# Tuning a nanobody against ABC-three component system middle component 6

The starting design is a nanobody (VHH) that sets its CDR2 and CDR3 loops against a largely helical face of the target, ABC-three component system middle component 6 from Lactiplantibacillus plantarum. Every structure and outcome here is computed, and none has been measured in the laboratory.

Target sequence: MMLLVNKATRPENTIYHIAALINDVINNSCEGIDFSSLYKVIINKFYDKQQLNSTSYMLALDFLFLVNKINIDKEGKIYVSQKNENN

Starting nanobody: QVQLQESGGGLVQAGGSLRLSCAASGRTDSISAVGWFRQAPGKEREFVATVGYRSGFTVYADFVKGRFTLSRDNAKNMVYLQMNSLKPEDTAVYYCGASRRLLFALLAAGYDYWGQGTQVTVSS

Backbone model:
């Protein structure tokens, strides 16, 4: 039974969990943050300098873009989406 | 518009090494990510590795397990894939792709420009 053997993906490493952490950081920021700096902030703040799977991080950003929470420019700077500001 | 040209493929015995190169030309200032994908006969194009062109942030597919190293020389508009400890299952045509955005970089659909590919064959 997978529940009896702790080999399953840990909750803190799921795409949904990582996306929630990213959302928390960017919603508490007044300006955009670059891709690499945000990755380091998430690790330092929530993973106590342990490794965060970079593939999962990339997928979490893709998810946030798909749900209209963020945009990323070609320089890798991440901005909170302004979708509802004018409506 | 961006043009990409892969080189460095060939035939190598299992356990051997190859270094693939991706030369970019044209409007290279528009590139945000460069990635390597591979395609074996009868299979889908598979993600191998990607790098943020300006940031240097690198992501590898899980099957790489430290065997491949991606590097870049932005002054020469070159991206390199060093492949060590090669296995027969690494046999494929390797493609480099370039994307104008750092989104969906693990998916082939996220790439705007493609090279023609270079064949890598690993014999047992």
């Amino acid at each position: 039974m997978m529940l009896l053997v702790n080999k399953a993906t840990r909750p803190e490493n799921t795409i949904y969990h990582i996306a929630a952490l990213i959302n928390d950081v960017i919603n508490n920021s007044c300006e955009g943050i670059d891709f690499s700096s945000l990755y380091k902030v998430i690790i330092n703040k929530f993973y106590d300098k342990q490794q965060l799977n970079s593939t999962s991080y990339m997928l979490a950003l893709d998810f946030l873009f798909l749900v209209n929470k963020i945009n990323i420019d070609k320089e890798g700077k991440i901005y909170v989406s302004q979708k509802n500001e004018n409506n | 518009q961006v043009q990409l040209q892969e080189s460095g493929g060939g035939l190598v015995q299992a356990g051997g090494s190859l270094r693939l190169s991706c030369a970019a030309s044209g409007r290279t200032d528009s590139i945000s990510a460069v990635g390597w994908f591979r395609q074996a006969p009868g299979k889908e194009r598979e993600f191998v590795a990607t790098v943020g062109y300006r940031s240097g942030f690198t992501v590898y597919a899980d099957f790489v397990k430290g065997r491949f190293t991606l590097s870049r020389d932005n002054a020469k508009n070159m991206v390199y894939l060093q492949m060590n400890s090669l296995k027969p299952e690494d046999t494929a045509v390797y493609y480099c792709g370039a994307s104008r955005r750092l989104l969906f970089a693990l998916l082939a659909a996220g790439y705007d420009y493609w090279g023609q590919g270079t064949q890598v064959t690993v014999s047992s």

Residues are numbered sequentially along each chain, not by an antibody scheme. In the binder's CDR2, F57 rests on target Y39, S54, Y57 and M58, while V59 lies against target S54, T55 and M58. CDR3 presents a hydrophobic run: L102 on target F35, L103 on target F65 and I72, F104 on target D62, F65 and L66, and L106 on target T55, M58 and L59. The backbone of F104 also hydrogen-bonds to target D62, and S32 in CDR1 hydrogen-bonds to the backbone of target K74.

Each candidate makes one or two changes to the reference, the best design so far, and is compared with it. The starting design is the first reference.

## 1. Binder positions 54 and 108

With R54->L in CDR2 and A108->P in CDR3, the candidate ranks about level with the reference. The arginine only grazes target E75, whereas leucine lies against both K74 and E75 of that target loop. Position 108 has no lasting contact as either residue. The extra packing brings no net benefit, and neither change is kept.

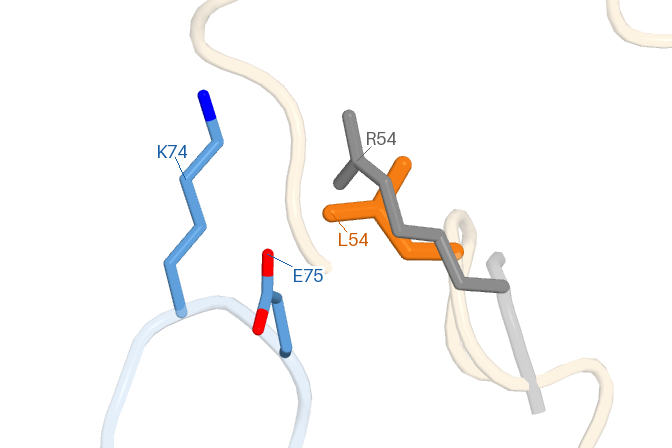
R54->L beside target K74 and E75, with the old side chain gray, the new one orange and target residues blue. Here and below, any dashes link polar atoms that lie close in one sampled model; the text goes by what most predictions agree on, which may be fewer bonds.

## 2. Binder position 53

Y53->W in CDR2 leaves predicted binding essentially unchanged. Neither ring makes steady contact with the target, so the larger one probably has nothing more to bury. Binder L102 picks up target I72, but the reference stays as it is.

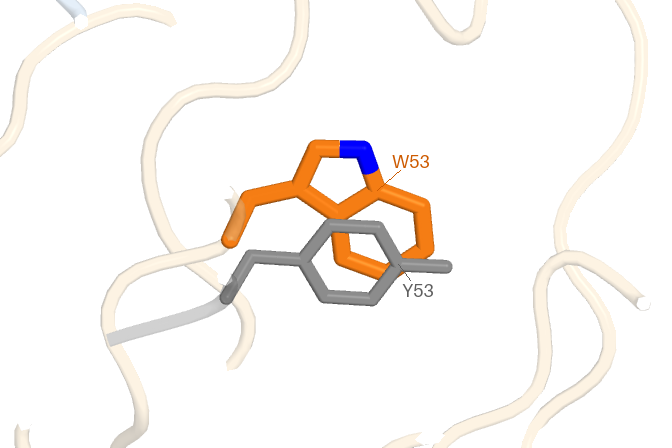
Y53->W, with no target residue near enough to be drawn.

## 3. Binder positions 53 and 55

Pairing Y53->W with S55->V, also in CDR2, produces a near tie by the score. The tryptophan again makes no stable contact. Serine 55 brushes target S36, and valine instead brushes target E75 and G76, trading one marginal contact for another. Binder L102 gains target I72 and L103 gains target L61, yet the pair is not carried forward.

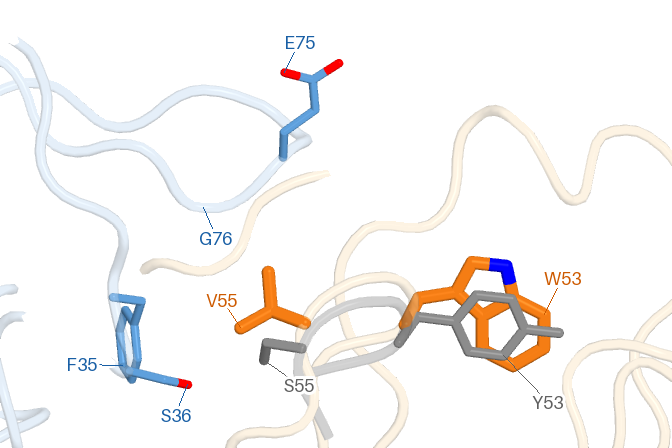
S55->V and Y53->W, shown with target F35, S36, E75 and G76.

## 4. Binder position 54

R54->N is predicted to bind about as well as the reference and is set aside. Asparagine is shorter and neutral, and the faint contact with target E75 disappears. An arginine near a glutamate can suggest a salt bridge, but this pair appears to contribute little.

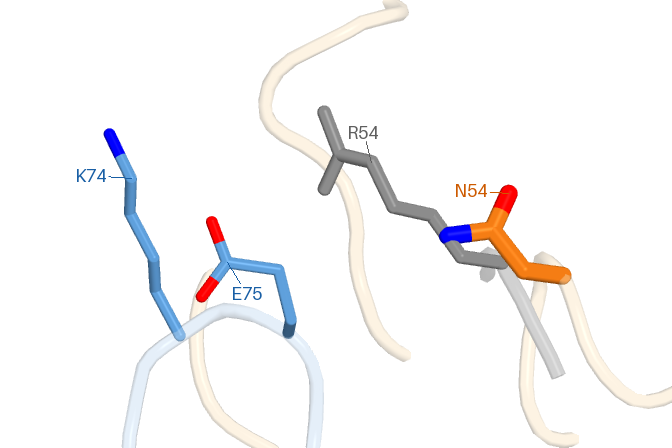
R54->N near target K74 and E75.

## 5. Binder positions 32 and 34

The CDR1 changes S32->N and V34->M make no real difference to the ranking. Asparagine loses the serine's hydrogen bond to the backbone of target K74, while position 34 has no steady contact before or after. Binder L103 gains target F35. The bond therefore seems dispensable, although other effects could mask its loss. Neither change is retained.

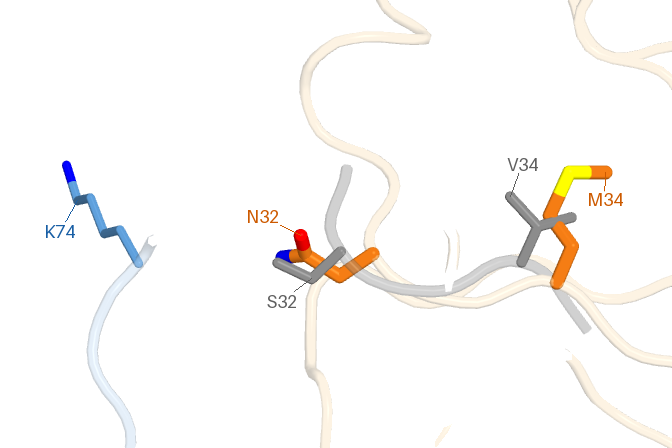
S32->N and V34->M, shown with target K74.

## 6. Binder position 105

A105->L in CDR3 ranks higher. Alanine scarcely reaches target M58, while leucine packs against it. Methionine offers a flexible, nonpolar surface on this helix, and covering more of it is a plausible source of the gain. This candidate becomes the reference.

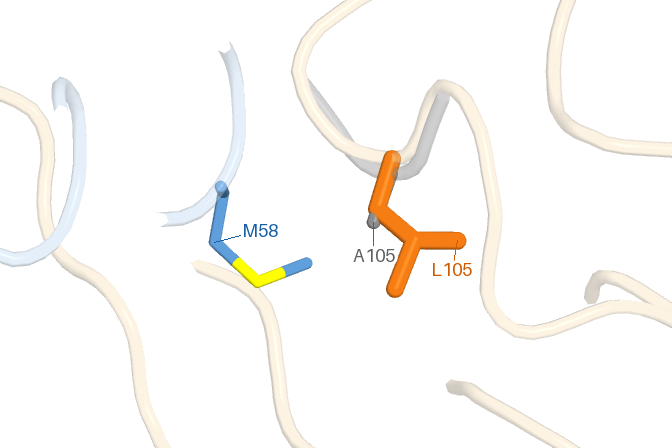
A105->L next to target M58.

## 7. Binder position 104

With F104->V in CDR3, predicted binding is far weaker. Phenylalanine spreads over target D62, F65 and L66 while its backbone hydrogen-bonds to D62. With valine, the model cannot place the binder reliably, so there are no new contacts to interpret. A short, branched side chain probably cannot cover this patch, and the change is dropped.

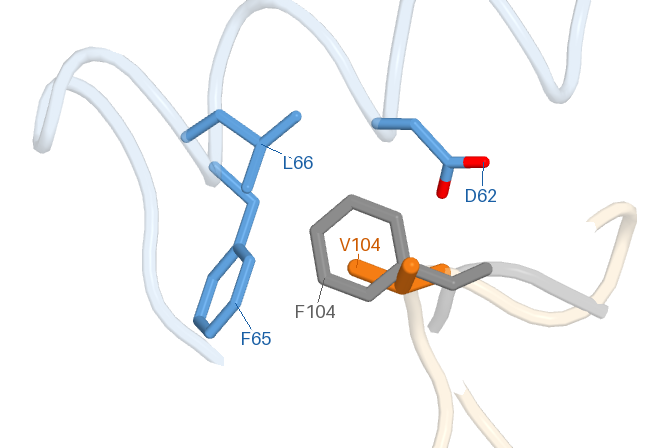
F104->V with target D62, F65 and L66.

## 8. Binder position 104

F104->R is far inferior to the reference by the score and is discarded. The backbone hydrogen bond to target D62 survives, but the packing on D62, F65 and L66 is gone. Arginine is long, yet its charged tip is a poor partner for phenylalanine and leucine. The backbone bond appears insufficient without the buried ring.

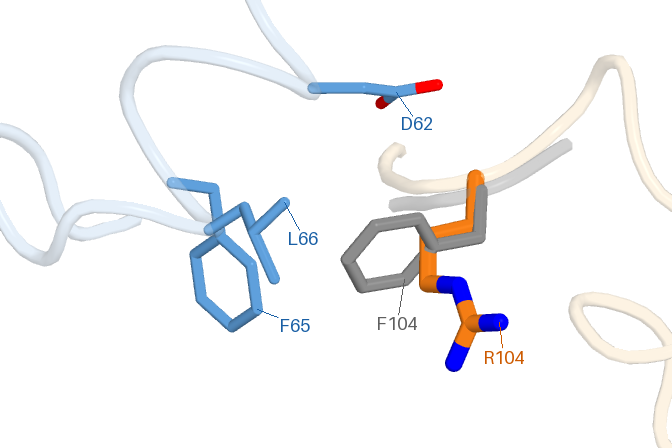
F104->R with target D62, F65 and L66.

## 9. Binder position 57

F57->V in CDR2 is predicted to bind worse, so phenylalanine stays. In the current reference, its ring touches target F35, S36, Y39, Y57 and M58, an aromatic-rich site spanning two helices. Valine holds on to F35 alone. It is hydrophobic, but apparently too small to bridge the site.

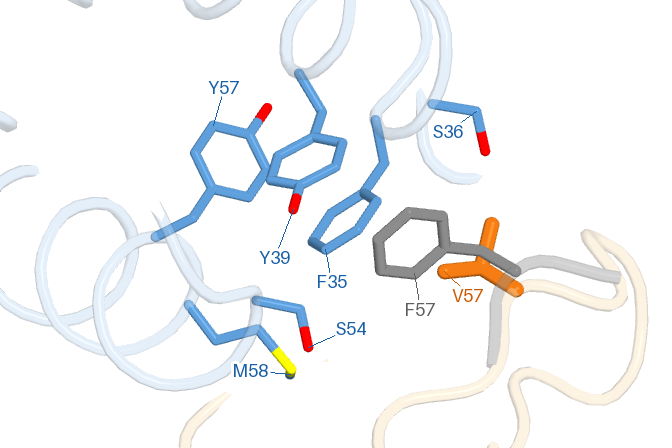
F57->V among target F35, S36, Y39, S54, Y57 and M58.

## 10. Binder position 57

The F57->Y candidate ranks lower and is not kept. Tyrosine adds just a hydroxyl, yet it too retains only target F35, losing S36, Y39, Y57 and M58. The site may lack room or a hydrogen-bond partner for that group. Aromatic character alone does not seem to be enough.

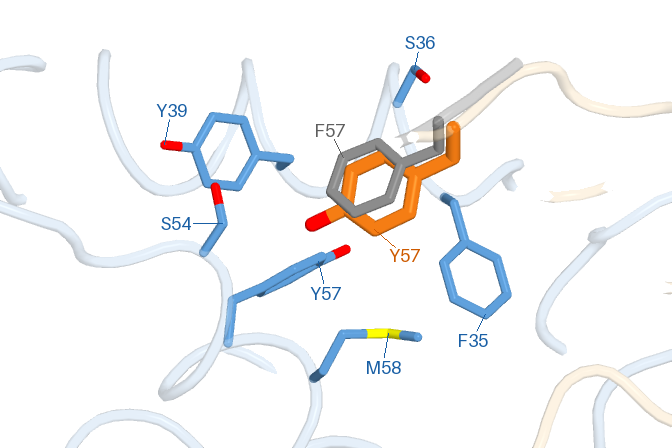
F57->Y among target F35, S36, Y39, S54, Y57 and M58.

## 11. Binder position 59

V59->F in CDR2 makes the design much less likely to bind, by the model. Valine sits against target S54, T55 and M58, and phenylalanine keeps S54 and M58 but loses T55. Nearby, binder F57 comes away from target S36, Y57 and M58. The bulky, rigid ring probably unseats its neighbor. The reference stands.

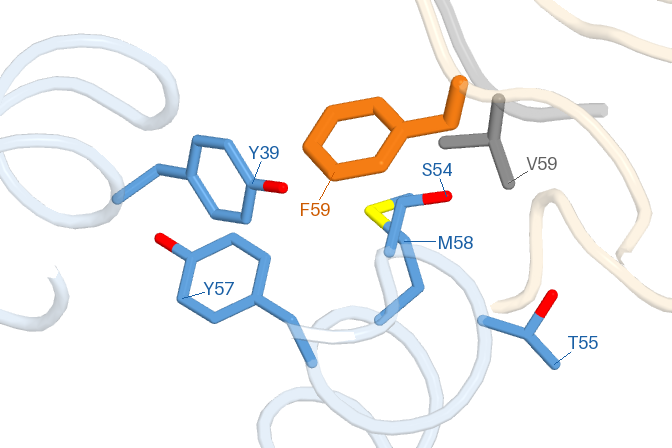
V59->F with target Y39, S54, T55, Y57 and M58.

## 12. Binder positions 59 and 102

Together, V59->L in CDR2 and L102->Q in CDR3 are inferior by the score. Leucine 59 keeps target S54 and M58 but loses T55, and binder F57 loses target M58. At 102, the polar glutamine keeps target I72 but gives up the ring of F35. Either change could be responsible, and both are dropped.

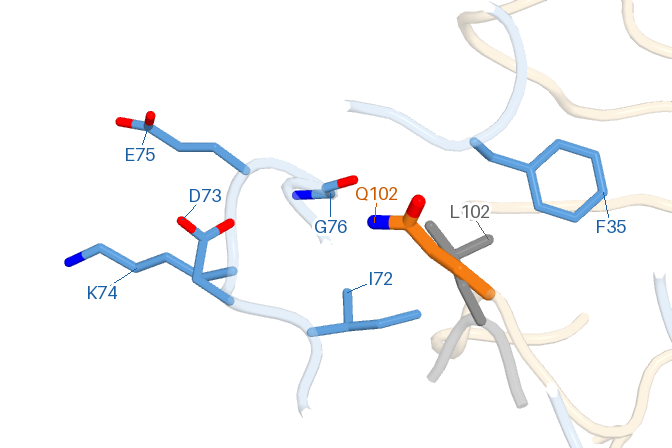
L102->Q with target F35, I72 and the neighboring D73 to G76.

## 13. Binder position 57

F57->N ranks far lower and is left behind. Asparagine hydrogen-bonds to target S36 but replaces none of the ring's packing. Contact with target F35 also shifts, as binder V59 gains it and binder L102 loses it. A new hydrogen bond seems poor compensation for vacating a largely nonpolar site.

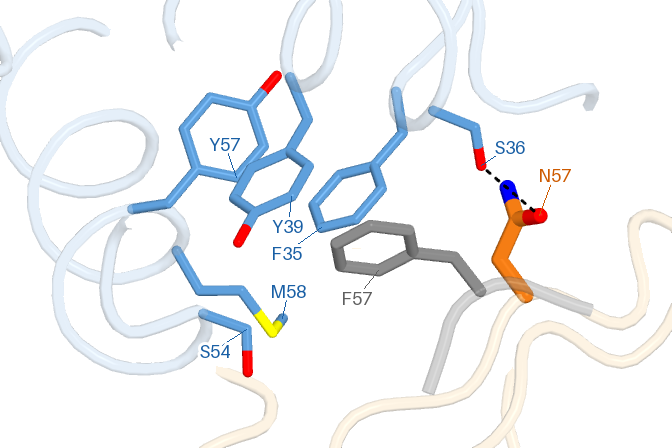
F57->N among target F35, S36, Y39, S54, Y57 and M58.

## 14. Binder positions 59 and 103

Combining V59->F with L103->R in CDR3 gives much weaker predicted binding. Phenylalanine 59 again loses target T55, and arginine 103 keeps target F65 but loses I72. The binder shifts on the target: its own D62 now hydrogen-bonds to target S54, while its F57 leaves target S36, Y39 and Y57. Since V59->F is already very costly alone, the arginine's share is unclear. Neither is kept.

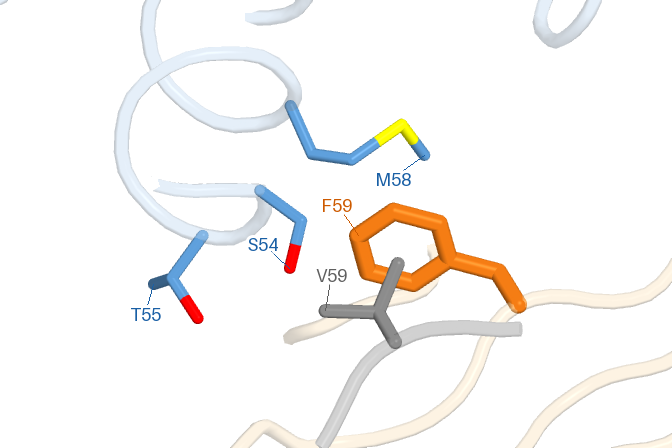
V59->F with target S54, T55 and M58.

## 15. Binder positions 52 and 55

With G52->S and S55->Q, both in CDR2, the candidate ranks far higher. Neither position has steady contact in the reference. Serine 52 now rests on target F35. Glutamine 55 lies along target D34, F35 and S36, hydrogen-bonding to D34 and to the backbone of target E75. Its length and its amide suit this polar edge of the site.

Elsewhere, binder R54 settles against target E75 and binder F57 gains target S54, while binder V59 and L105 stop packing on target M58. The glutamine makes the richer contacts, but neither change is tested alone, so the credit belongs to the pair. Both enter the new reference.

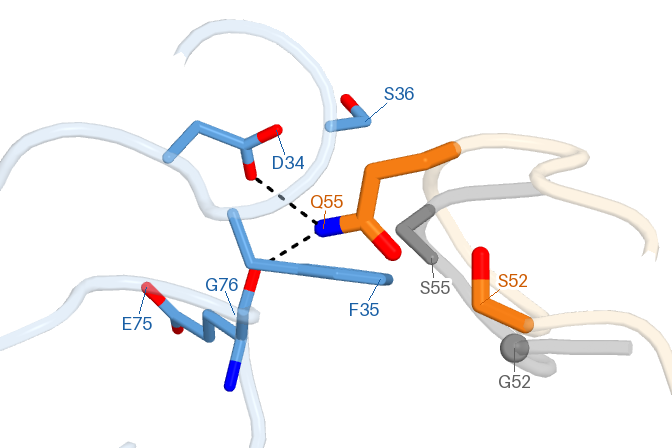
S55->Q and G52->S with target D34, F35, S36, E75 and G76.

## 16. Binder position 59

V59->M is about as likely to bind as the reference, by the model. Valine now touches target S54 and T55, whereas methionine reaches target M58 instead, and the backbone of binder T58 gains a hydrogen bond to target S54. Flexibility may let methionine fit where phenylalanine does not, though the surrounding loop has changed since that comparison. Valine is retained.

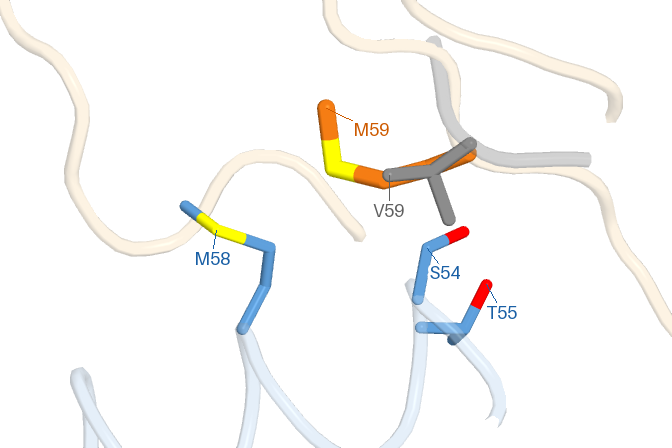
V59->M with target S54, T55 and M58.

## 17. Binder position 104

F104->W holds roughly even in the ranking. Tryptophan preserves both the backbone hydrogen bond to target D62 and the packing on target D62, F65 and L66. Taken with valine and arginine, this suggests that the patch needs a broad aromatic face but offers no reward for a larger one. The reference keeps phenylalanine.

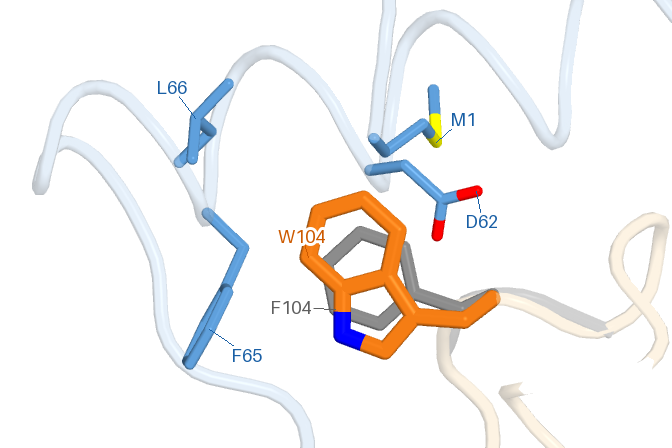
F104->W with target M1, D62, F65 and L66.

## 18. Binder position 105

L105->P is predicted to bind far worse and is not adopted. By now the leucine only skims target M58 and D62, so lost side-chain contact hardly explains the drop. With proline, no dependable placement of the binder emerges. Proline restricts the backbone and lacks an amide hydrogen, so it may distort CDR3 right beside F104.

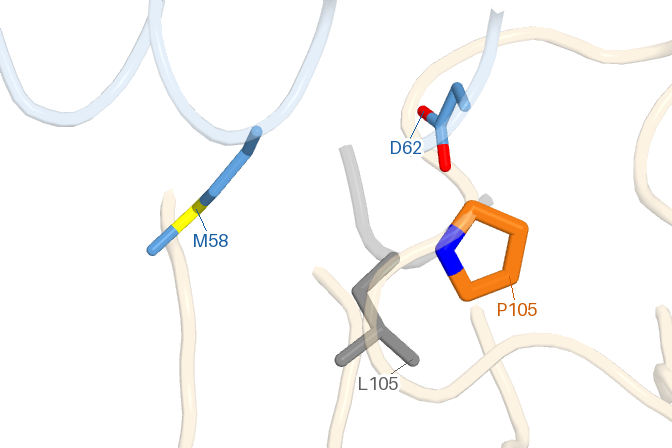
L105->P near target M58 and D62.

## 19. Binder position 57

The F57->L candidate is much inferior by the score and is dropped. Leucine keeps target F35, S36 and Y39 but loses S54, Y57 and M58 on the other helix. The hydrogen bonds from binder S32 to target K74 and from binder Q55 to target D34 also vanish, as does binder R54's packing on target E75. The flat ring seems to help seat the surrounding loops.

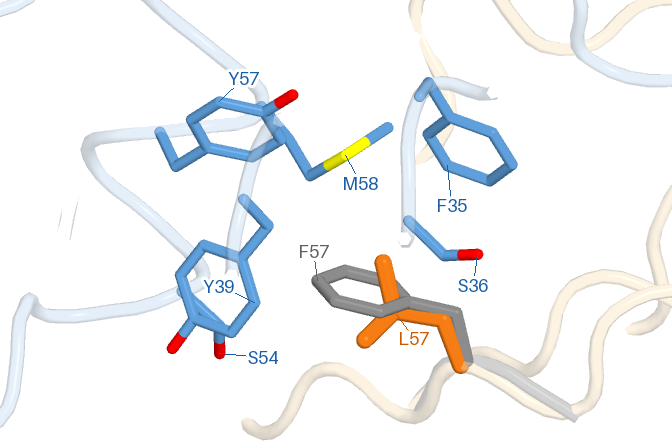
F57->L among target F35, S36, Y39, S54, Y57 and M58.

## The final design

The best design overall is candidate 15, which carries G52->S, S55->Q and A105->L. It ranks far higher than the start, and its interface is modelled with confidence. Beyond the contacts described, the backbone of framework Y60 hydrogen-bonds to target T55, and binder L107 touches target M1.

Final nanobody: QVQLQESGGGLVQAGGSLRLSCAASGRTDSISAVGWFRQAPGKEREFVATVSYRQGFTVYADFVKGRFTLSRDNAKNMVYLQMNSLKPEDTAVYYCGASRRLLFLLLAAGYDYWGQGTQVTVSS

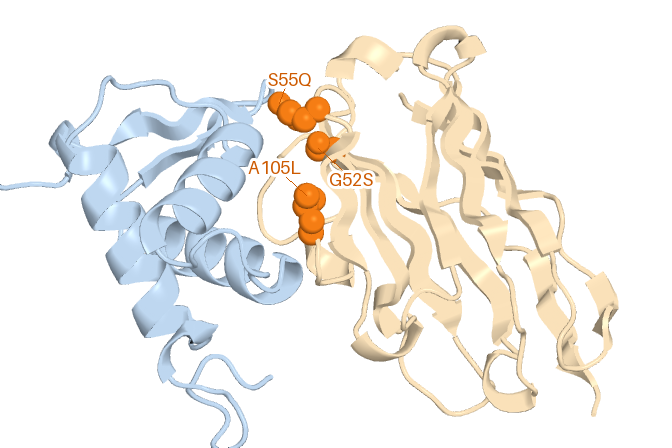
The whole final complex, with the target pale blue, the binder pale orange and side chains that differ from the start as orange spheres.

## What this target wants from a binder

The predictions favor two aromatic anchors. Binder position 57 prefers phenylalanine, spanning target F35, Y39, Y57 and M58; valine, leucine, asparagine and even tyrosine all rank lower. Position 104 takes phenylalanine or tryptophan over target F65 and L66, with a backbone hydrogen bond to target D62, while valine and arginine fare very poorly.

Around these anchors, the model favors nonpolar support: valine or methionine at binder position 59, and leucine over alanine at 105. Leucines 102, 103 and 106 complete the hydrophobic face, though none is tested alone. At the polar edge, it favors serine 52 together with glutamine 55, which links target D34 and the E75 backbone.

The changes tried at binder positions 32, 34, 53, 54 and 108 make little difference. The predictions argue against phenylalanine at 59, proline at 105, and any exchange of an anchoring ring for a small, polar or charged side chain.